# Substitutions in a minibinder against MhqR

The target is the HTH-type transcriptional regulator MhqR from Clostridium magnum.

Target sequence: MNNEKAYELIKELMLVFKLLNRKVSHKIDCKKVNMTSIMILKQLSTGGQKTLTEISESLGLPNSTASVLVDKLVKQGMLTRVRDVDDRRKVLICITDKAMELEEKISGEFTEYLKELINPATDEEVETIFKGLETLTKVIENGDQMK

Starting binder sequence: EDRIERLERALRRLSSALRRLVDRLEERRRRRGGGEDDEEEEELISALARLAPHVSRVADFLALASR

Predicted structure:
């Protein structure tokens, strides 16, 4: 693949994913909560109480980034810190009822948005998109093997 | 639903593949050193490096819906 065609392909992919990110970010921005914060809330809503390290590892975040976001969410009344009953040196992060309701509302609204975006596509169009993504991934993996 | 979960998995695989490619291209560039040809390669590497987080971010949004 020559560099001109490769750059053109990357440019088109960037446009598509930027468009998707813009559409989805608009839905999140209306709630005035960033995406990573919502993911922390969902982790705790579905997975129960966790340490900061468990949150950071589960989401692939630097520990310092997770710490800053958890502190902010605690100040906003979305999370609390409690000491573990069995090990007082262990601090658990807990979601509040307020945050659980917010997370469920955001996730539900987002699910409905995605269904509306995707539902007009025919089964054939959906398969074309998946085949395209699979092919693109294989092309990239073959380039990964080149020296 | 099923479509959303399939798309999330597909985008996760793509993002992983992009990150691995960027890592290999950056390692190859370090071995070669600098130059004018490296500048064109650096622009391509930078574009790929910017693309991967965009793909991952869309996958993150889909994960919110699938759970």
């Amino acid at each position: 693949m020559n560099n001109e065609k490769a750059y053109e392909l990357i440019k088109e992919l960037m446009l598509v994913f930027k468009l998707l990110n813009r559409k989805v970010s608009h839905k999140i921005d209306c709630k005035k909560v960033n995406m990573t914060s919502i993911m922390i809330l969902k982790q705790l809503s579905t997975g129960g109480q966790k340490t900061l390290t468990e949150i950071s590892e589960s989401l692939g975040l630097p520990n310092s980034t997770a710490s800053v976001l958890v502190d902010k969410l605690v100040k906003q009344g979305m999370l609390t810190r409690v000491r573990d009953v069995d090990d007082r040196r262990k601090v658990l992060i807990c979601i509040t009822d307020k945050a659980m309701e917010l997370e469920e509302k955001i996730s539900g609204e987002f699910t409905e948005y995605l269904k509306e975006l995707i539902n007009p596509a025919t089964d054939e169009e959906v398969e074309t998109i998946f085949k395209g993504l699979e092919t693109l991934t294989k092309v990239i993996e073959n380039g990964d093997q080149m020296k | 639903e099923d479509r959303i979960e399939r798309l999330e998995r597909a985008l996760r695989r793509l993002s992983s593949a992009l990150r691995r490619l960027v890592d290999r291209l950056e390692e190859r560039r370090r071995r070669r050193g600098g130059g004018e040809d490296d500048e064109e390669e650096e622009e391509l590497i930078s574009a790929l490096a910017r693309l991967a987080p965009h793909v991952s971010r869309v996958a993150d949004f889909l994960a919110l819906a699938s759970r």

Every structure and effect on binding described here comes from computational modelling of the interface, not from experiment.

## Glycine in place of Ala10

Ala10, in the binder's first helix, rests against Phe130 and Leu133 of the target. With glycine here, predicted affinity decreases. Gly10 makes no lasting contact, so the likely cost is the missing methyl group, perhaps compounded by glycine's low helix propensity. The starting design remains the parent sequence.

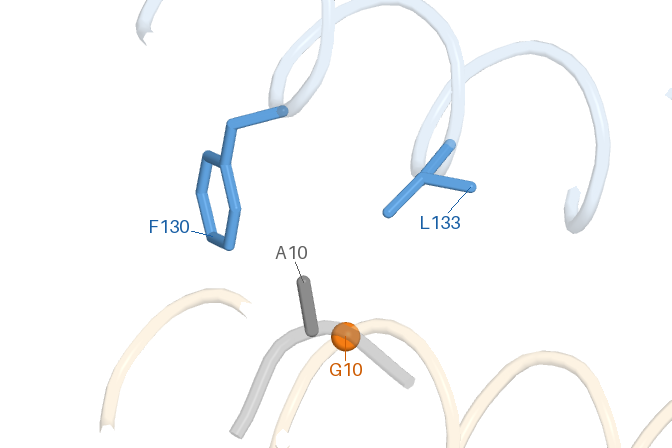
Glycine in place of binder Ala10 is shown near target Phe130 and Leu133, with the old side chain gray, the new residue orange and the target's residues blue. Dashes in these pictures mark polar contacts in a single prediction; only those that persist from model to model count as bonds in the text.

## Alanine in place of Asp23, glutamate in place of Arg28

Further along the first helix, Asp23 has no stable partner, while Arg28 donates a hydrogen bond to the backbone of target Lys147. The predicted effect of replacing both is neutral, and neither substitution is kept. Glu28 only grazes Lys147, which suggests that the bond to the target's last residue is worth little.

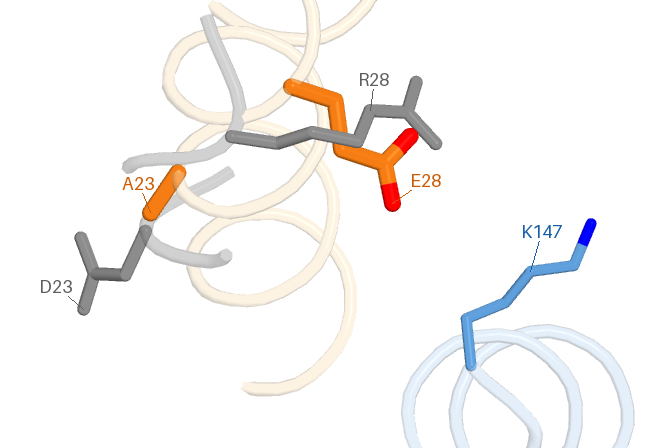
Glutamate in place of binder Arg28 and alanine in place of Asp23 are shown with target Lys147.

## Tryptophan in place of Arg6, methionine in place of Arg50

Binder Arg6 forms a salt bridge with target Glu127 and lies against Phe130. Arg50, in the binder's second helix, brushes target Met14. The variant suffers a large predicted loss and is dropped. It cannot be placed reliably on the target. Trading an ion pair for a bulky indole is a plausible cause, but the two effects cannot be separated.

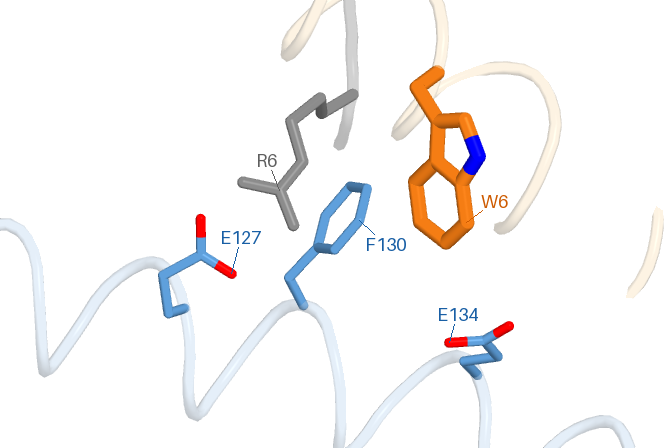
Tryptophan in place of binder Arg6 is shown with target Glu127, Phe130 and Glu134.

## Serine in place of Ala17, methionine in place of Leu51

Ala17 in the first helix touches target Ile140, and Leu51 in the second meets target Leu13 and Met14. Together the substitutions are predicted to destabilize the complex, so the parent sequence stands. Ser17 adds a hydrogen bond to target Glu141, but Met51 loses Met14, and binder Arg24, His54 and Val58 also give up packing contacts. An exposed hydrogen bond, competing with water, probably cannot repay the looser fit.

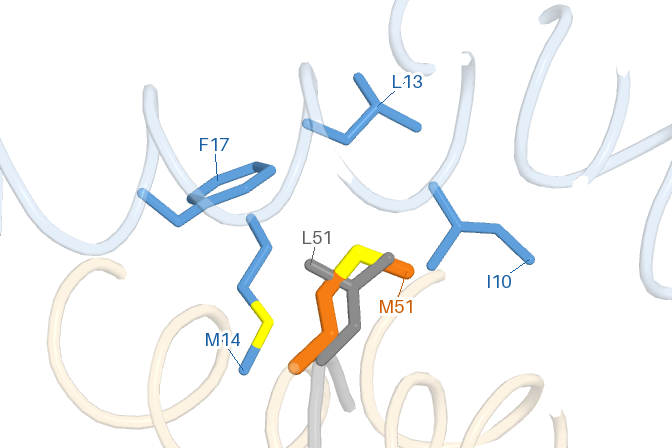
Methionine in place of binder Leu51 is shown with target Ile10, Leu13, Met14 and Phe17.

## Alanine in place of Leu14

Midway along the first helix, Leu14 sits against target Leu136 and Thr137. The alanine variant is inferior by the score and is set aside. Ala14 scarcely reaches Thr137. The lost hydrophobic burial appears to outweigh gains elsewhere, including a salt bridge from binder Arg13 to target Glu141.

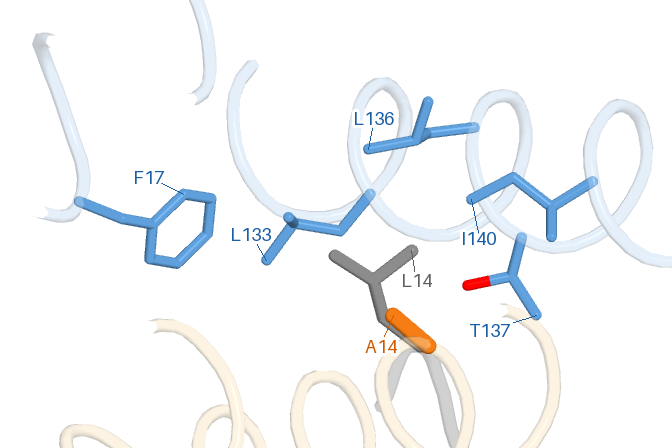
Alanine in place of binder Leu14 is shown with target Phe17, Leu133, Leu136, Thr137 and Ile140.

## Aspartate in place of Leu64

Near the end of the second helix, Leu64 nestles among target Met35, Ile38, Met39 and Phe110, and its backbone hydrogen-bonds to Lys42. Predicted affinity decreases sharply with aspartate, so leucine stays. No dependable binding geometry emerges, probably because a carboxylate is costly to strip of water among nonpolar side chains.

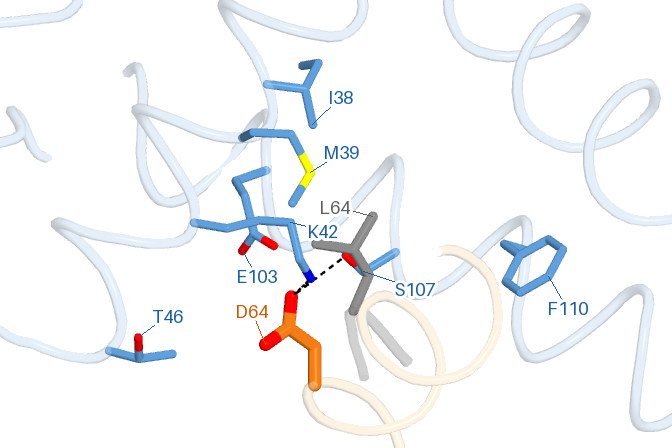
Aspartate in place of binder Leu64 is shown with target residues including Ile38, Met39, Lys42 and Phe110.

## Alanine in place of Leu62

Leu62, also in the second helix, contacts target Leu114. Shortening it brings a predicted gain, and this variant becomes the parent sequence. Ala62 hardly reaches Leu114, but binder Ala65 now meets target Phe110, binder Leu51 reaches target Phe17, and binder Arg13 pairs with target Glu141. Removing bulk may let the helix settle more closely against the target.

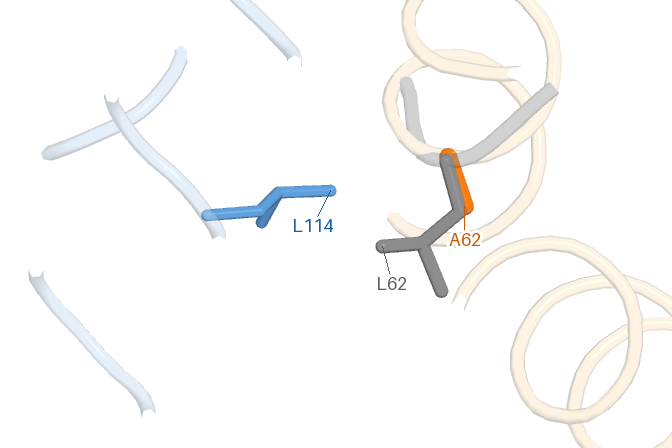
Alanine in place of binder Leu62 is shown with target Leu114.

## Leucine in place of Arg3, valine in place of Leu64

Arg3, at the start of the first helix, pairs with target Asp123 and touches Val126. Binder Leu64 occupies the target patch around Ile38 and Phe110. The predicted effect is positive, and both substitutions join Ala62 in the parent sequence.

Leu3 exchanges the salt bridge for nonpolar contact with target Ile118, Val126 and Phe130. Val64 keeps target Met35, Ile38 and Phe110, along with its backbone hydrogen bonds to Lys42 and Ser107, but no longer packs against Met39 or Lys42. Better burial at position 3 could explain the gain, although neither substitution is tested alone.

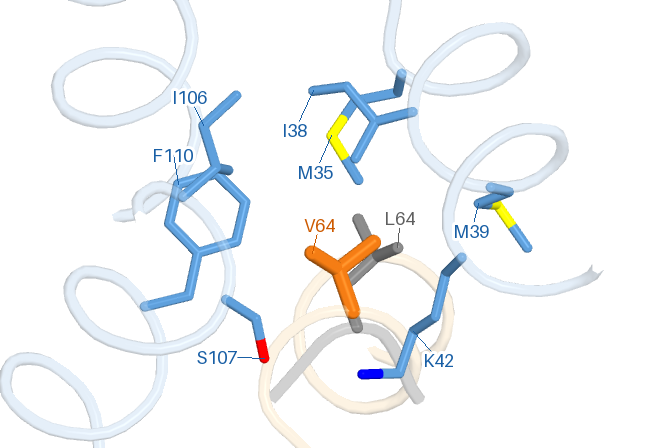
Valine in place of binder Leu64 is shown with target residues including Met35, Ile38, Lys42, Ser107 and Phe110.

## Tyrosine in place of Leu7, threonine in place of Arg20

In the first helix, Leu7 leans on target Phe130 and Arg20 forms a salt bridge with target Glu141. Predicted affinity decreases, and the pair is discarded. Tyr7 spreads over target Val126, Ile129, Phe130 and Leu133 and hydrogen-bonds to the Val126 backbone. Thr20, however, finds no partner, and the second helix loses contacts with target Ala6 and Tyr7. The missing ion pair or a shift forced by the ring may be responsible.

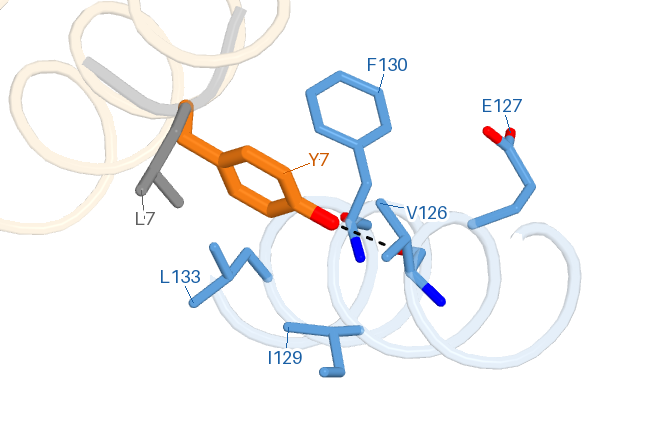
Tyrosine in place of binder Leu7 is shown with target Val126, Glu127, Ile129, Phe130 and Leu133.

## Lysine in place of Leu7, arginine in place of Ala17

Binder Leu7 and Ala17 cover target Phe130 and Ile140, respectively. These substitutions are predicted to destabilize the complex severely and are not kept. The binder's placement becomes uncertain. Both put long, charged side chains against hydrophobic surface, so either could be at fault.

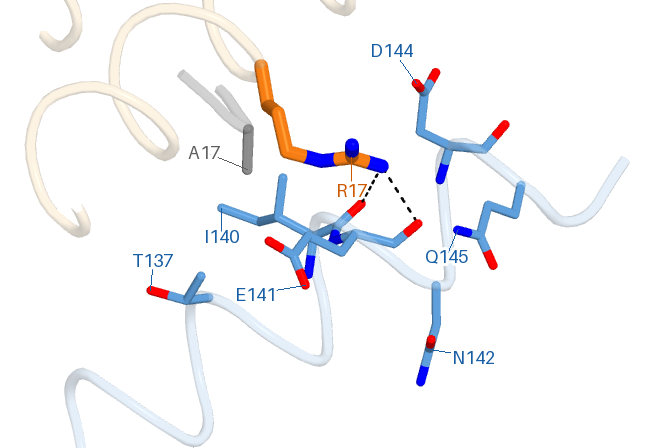
Arginine in place of binder Ala17 is shown with target residues including Thr137, Ile140, Glu141 and Asp144.

## Glutamate in place of Arg24, phenylalanine in place of Leu48

Arg24 in the first helix forms a salt bridge with target Asp144, and Leu48 in the second touches target Ile10. The variant is level with the parent sequence by the score and does not replace it. Glu24 brings a like charge near Asp144, while Phe48 retains Ile10 and binder Glu40 gains a hydrogen bond to target Asn3. Opposing effects may cancel, or both positions may be tolerant.

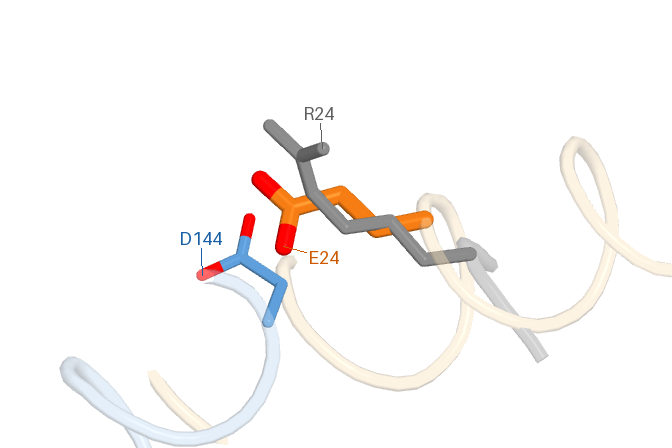
Glutamate in place of binder Arg24 is shown with target Asp144.

## Tryptophan in place of Ala17, proline in place of Ala62

Binder Ala17 abuts target Ile140, whereas binder Ala62 only skims target Leu114. The predicted effect is strongly negative, and both alanines stay. With no trustworthy model of the complex, the cause is conjectural: tryptophan may crowd the interface, and proline, lacking an amide hydrogen, may disrupt the second helix.

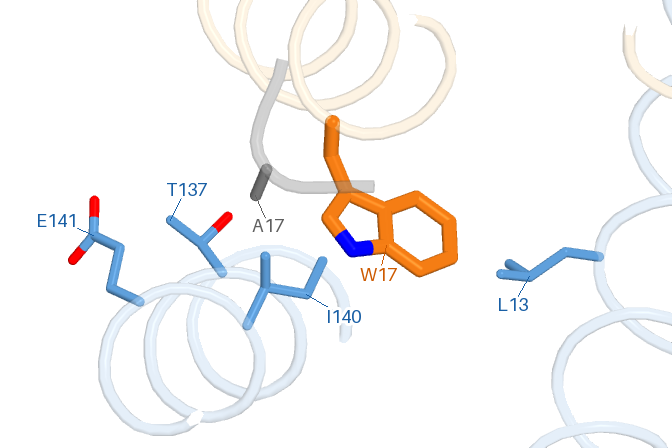
Tryptophan in place of binder Ala17 is shown with target Leu13, Thr137, Ile140 and Glu141.

## Leucine in place of His54

His54, in the middle of the second helix, lies against target Met14 and Lys18 and hydrogen-bonds to Asn21 through both side chain and backbone. Predicted affinity is essentially unchanged, and histidine is retained. Leu54 keeps the backbone bond and touches Met14 and Asn21, while binder Arg50 also reaches Met14. Nonpolar contact seems to make up for the lost side-chain bond.

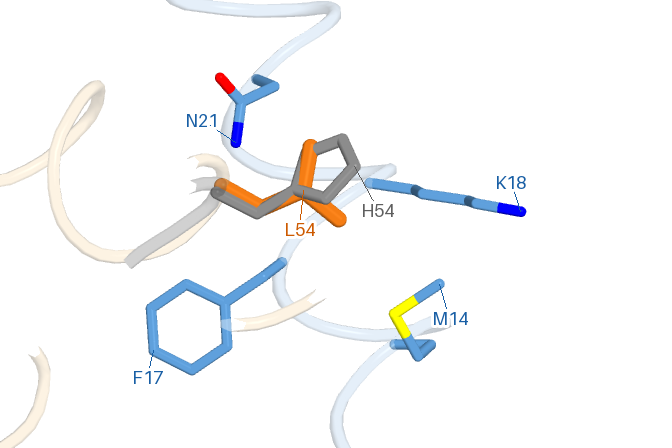
Leucine in place of binder His54 is shown with target Met14, Phe17, Lys18 and Asn21.

## Isoleucine in place of Leu3

Binder Leu3 contacts target Ile118, Val126 and Phe130. Its isomer gives neither a predicted gain nor a loss, so leucine stays. Ile3 loses Ile118, suggesting that covering Val126 and Phe130 is sufficient.

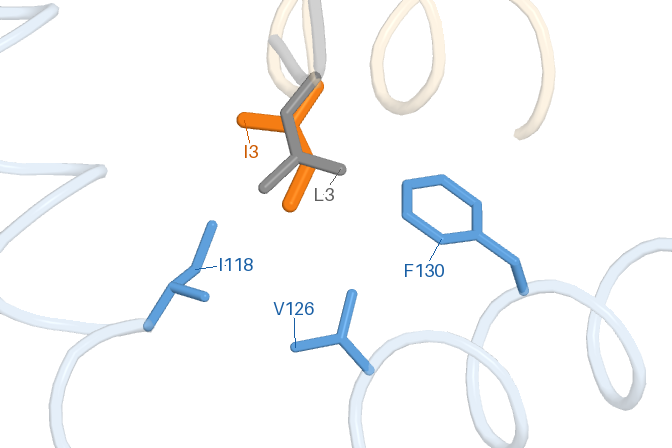
Isoleucine in place of binder Leu3 is shown with target Ile118, Val126 and Phe130.

## Glutamine in place of Phe61, isoleucine in place of Arg67

Phe61 of the second helix is surrounded by target Val24, Lys27, Ile28, Phe110, Tyr113 and Leu114. Arg67, in the binder's tail, lightly touches target Lys42 and Thr46. The result is a predicted loss, and the parent sequence stands. Gln61 hydrogen-bonds to target Asn21 and meets Val24, Met35 and Phe110, while Ile67 rests on Lys42. Poorer filling of a largely hydrophobic pocket is the likely cause, though Ile67 may contribute.

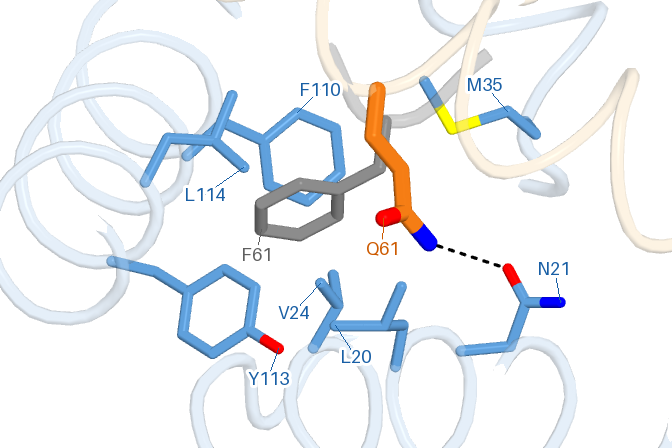
Glutamine in place of binder Phe61 is shown with target residues including Asn21, Val24, Met35 and Phe110.

## Valine in place of Leu18, methionine in place of Phe61

Leu18 in the first helix touches target Ile140, and binder Phe61 fills the pocket just described. The predicted effect is negligible, and neither substitution is adopted. Val18 nearly loses Ile140, but Met61 preserves contact with target Val24, Phe110, Tyr113 and Leu114. The pocket apparently needs hydrophobic bulk more than an aromatic ring.

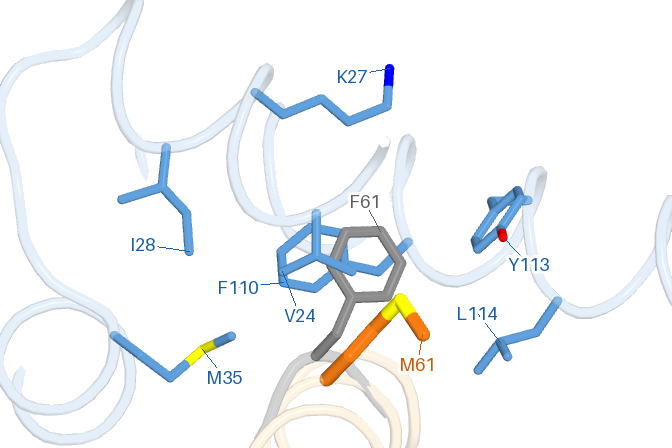
Methionine in place of binder Phe61 is shown with target residues including Val24, Phe110, Tyr113 and Leu114.

## Leucine in place of Ala17, tryptophan in place of Glu43

Binder Ala17 faces target Ile140, and Glu43 in the second helix just reaches target Tyr7. This variant is inferior by the score and is not carried forward. Trp43 covers target Tyr7, Ile10 and Lys11, but Leu17 meets target Thr137 and Glu141 instead of Ile140, and the salt bridge from binder Arg20 to Glu141 disappears. Crowding by leucine is plausible. Every variant that replaces Ala17 shows a predicted loss, although each carries a second substitution.

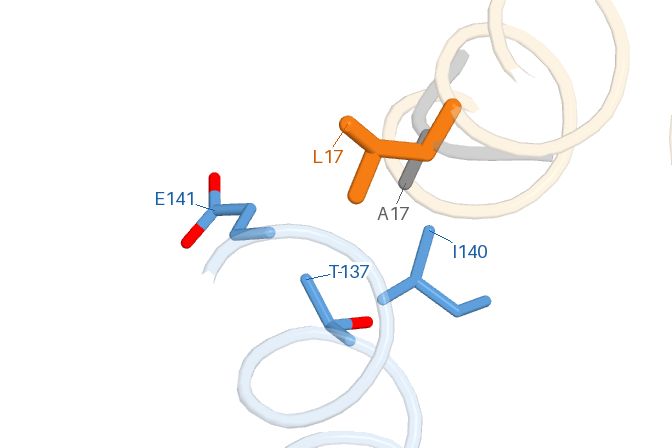
Leucine in place of binder Ala17 is shown with target Thr137, Ile140 and Glu141.

## Methionine in place of Leu3

Binder Leu3 lies on the patch formed by target Ile118, Val126 and Phe130. With methionine, predicted affinity holds steady, and the parent sequence is kept. Met3 reaches the same residues, though some packing elsewhere lapses. The patch seems indifferent to the exact shape of a medium-sized nonpolar side chain.

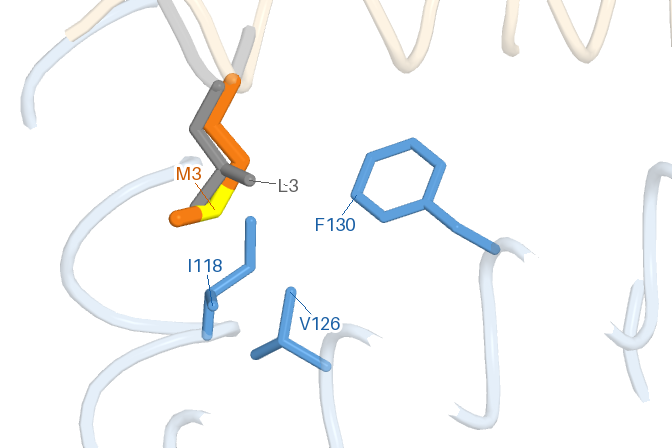
Methionine in place of binder Leu3 is shown with target Ile118, Val126 and Phe130.

## The resulting design

The best design has leucine in place of Arg3, alanine in place of Leu62 and valine in place of Leu64. Together they give a large predicted gain over the start, with a confidently modelled interface.

Final binder sequence: EDLIERLERALRRLSSALRRLVDRLEERRRRRGGGEDDEEEEELISALARLAPHVSRVADFAAVASR

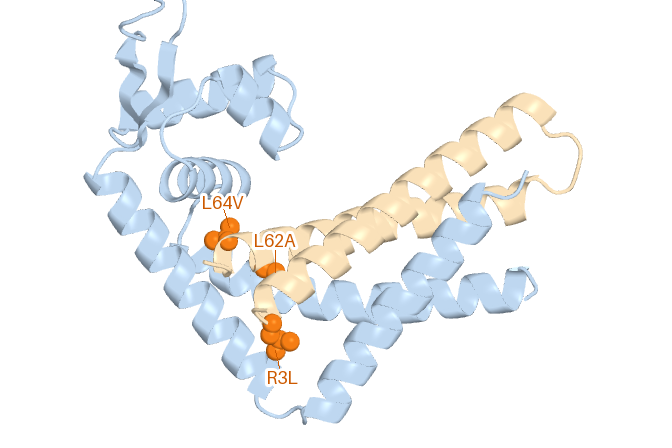
The whole final complex is shown with the target pale blue, the binder pale orange and the side chains that differ from the start as orange spheres.

## What MhqR wants from a binder

The predictions favor two helices with a closely fitted hydrophobic face. On the first, position 3 suits leucine, isoleucine or methionine against target Val126 and Phe130. Binder Ala10 and Leu14 each do better than a smaller residue. Paired substitutions give less certain support to binder Leu7 and Ala17, and to arginines at positions 6 and 20 opposite target Glu127 and Glu141.

On the second helix, the predictions favor phenylalanine or methionine at position 61, alanine at 62, a nonpolar residue such as valine at 64, and probably leucine at 51. Position 54 accepts histidine or leucine, and the peripheral arginines at 24 and 28 appear replaceable.

The clearest thing to avoid is a negative charge at binder position 64. Charged or bulky residues at 7 and 17, tryptophan at 6, a polar residue at 61 and proline at 62 are also suspect. Added hydrogen bonds or larger rings bring no predicted benefit in these variants when existing packing or salt bridges are lost along the way.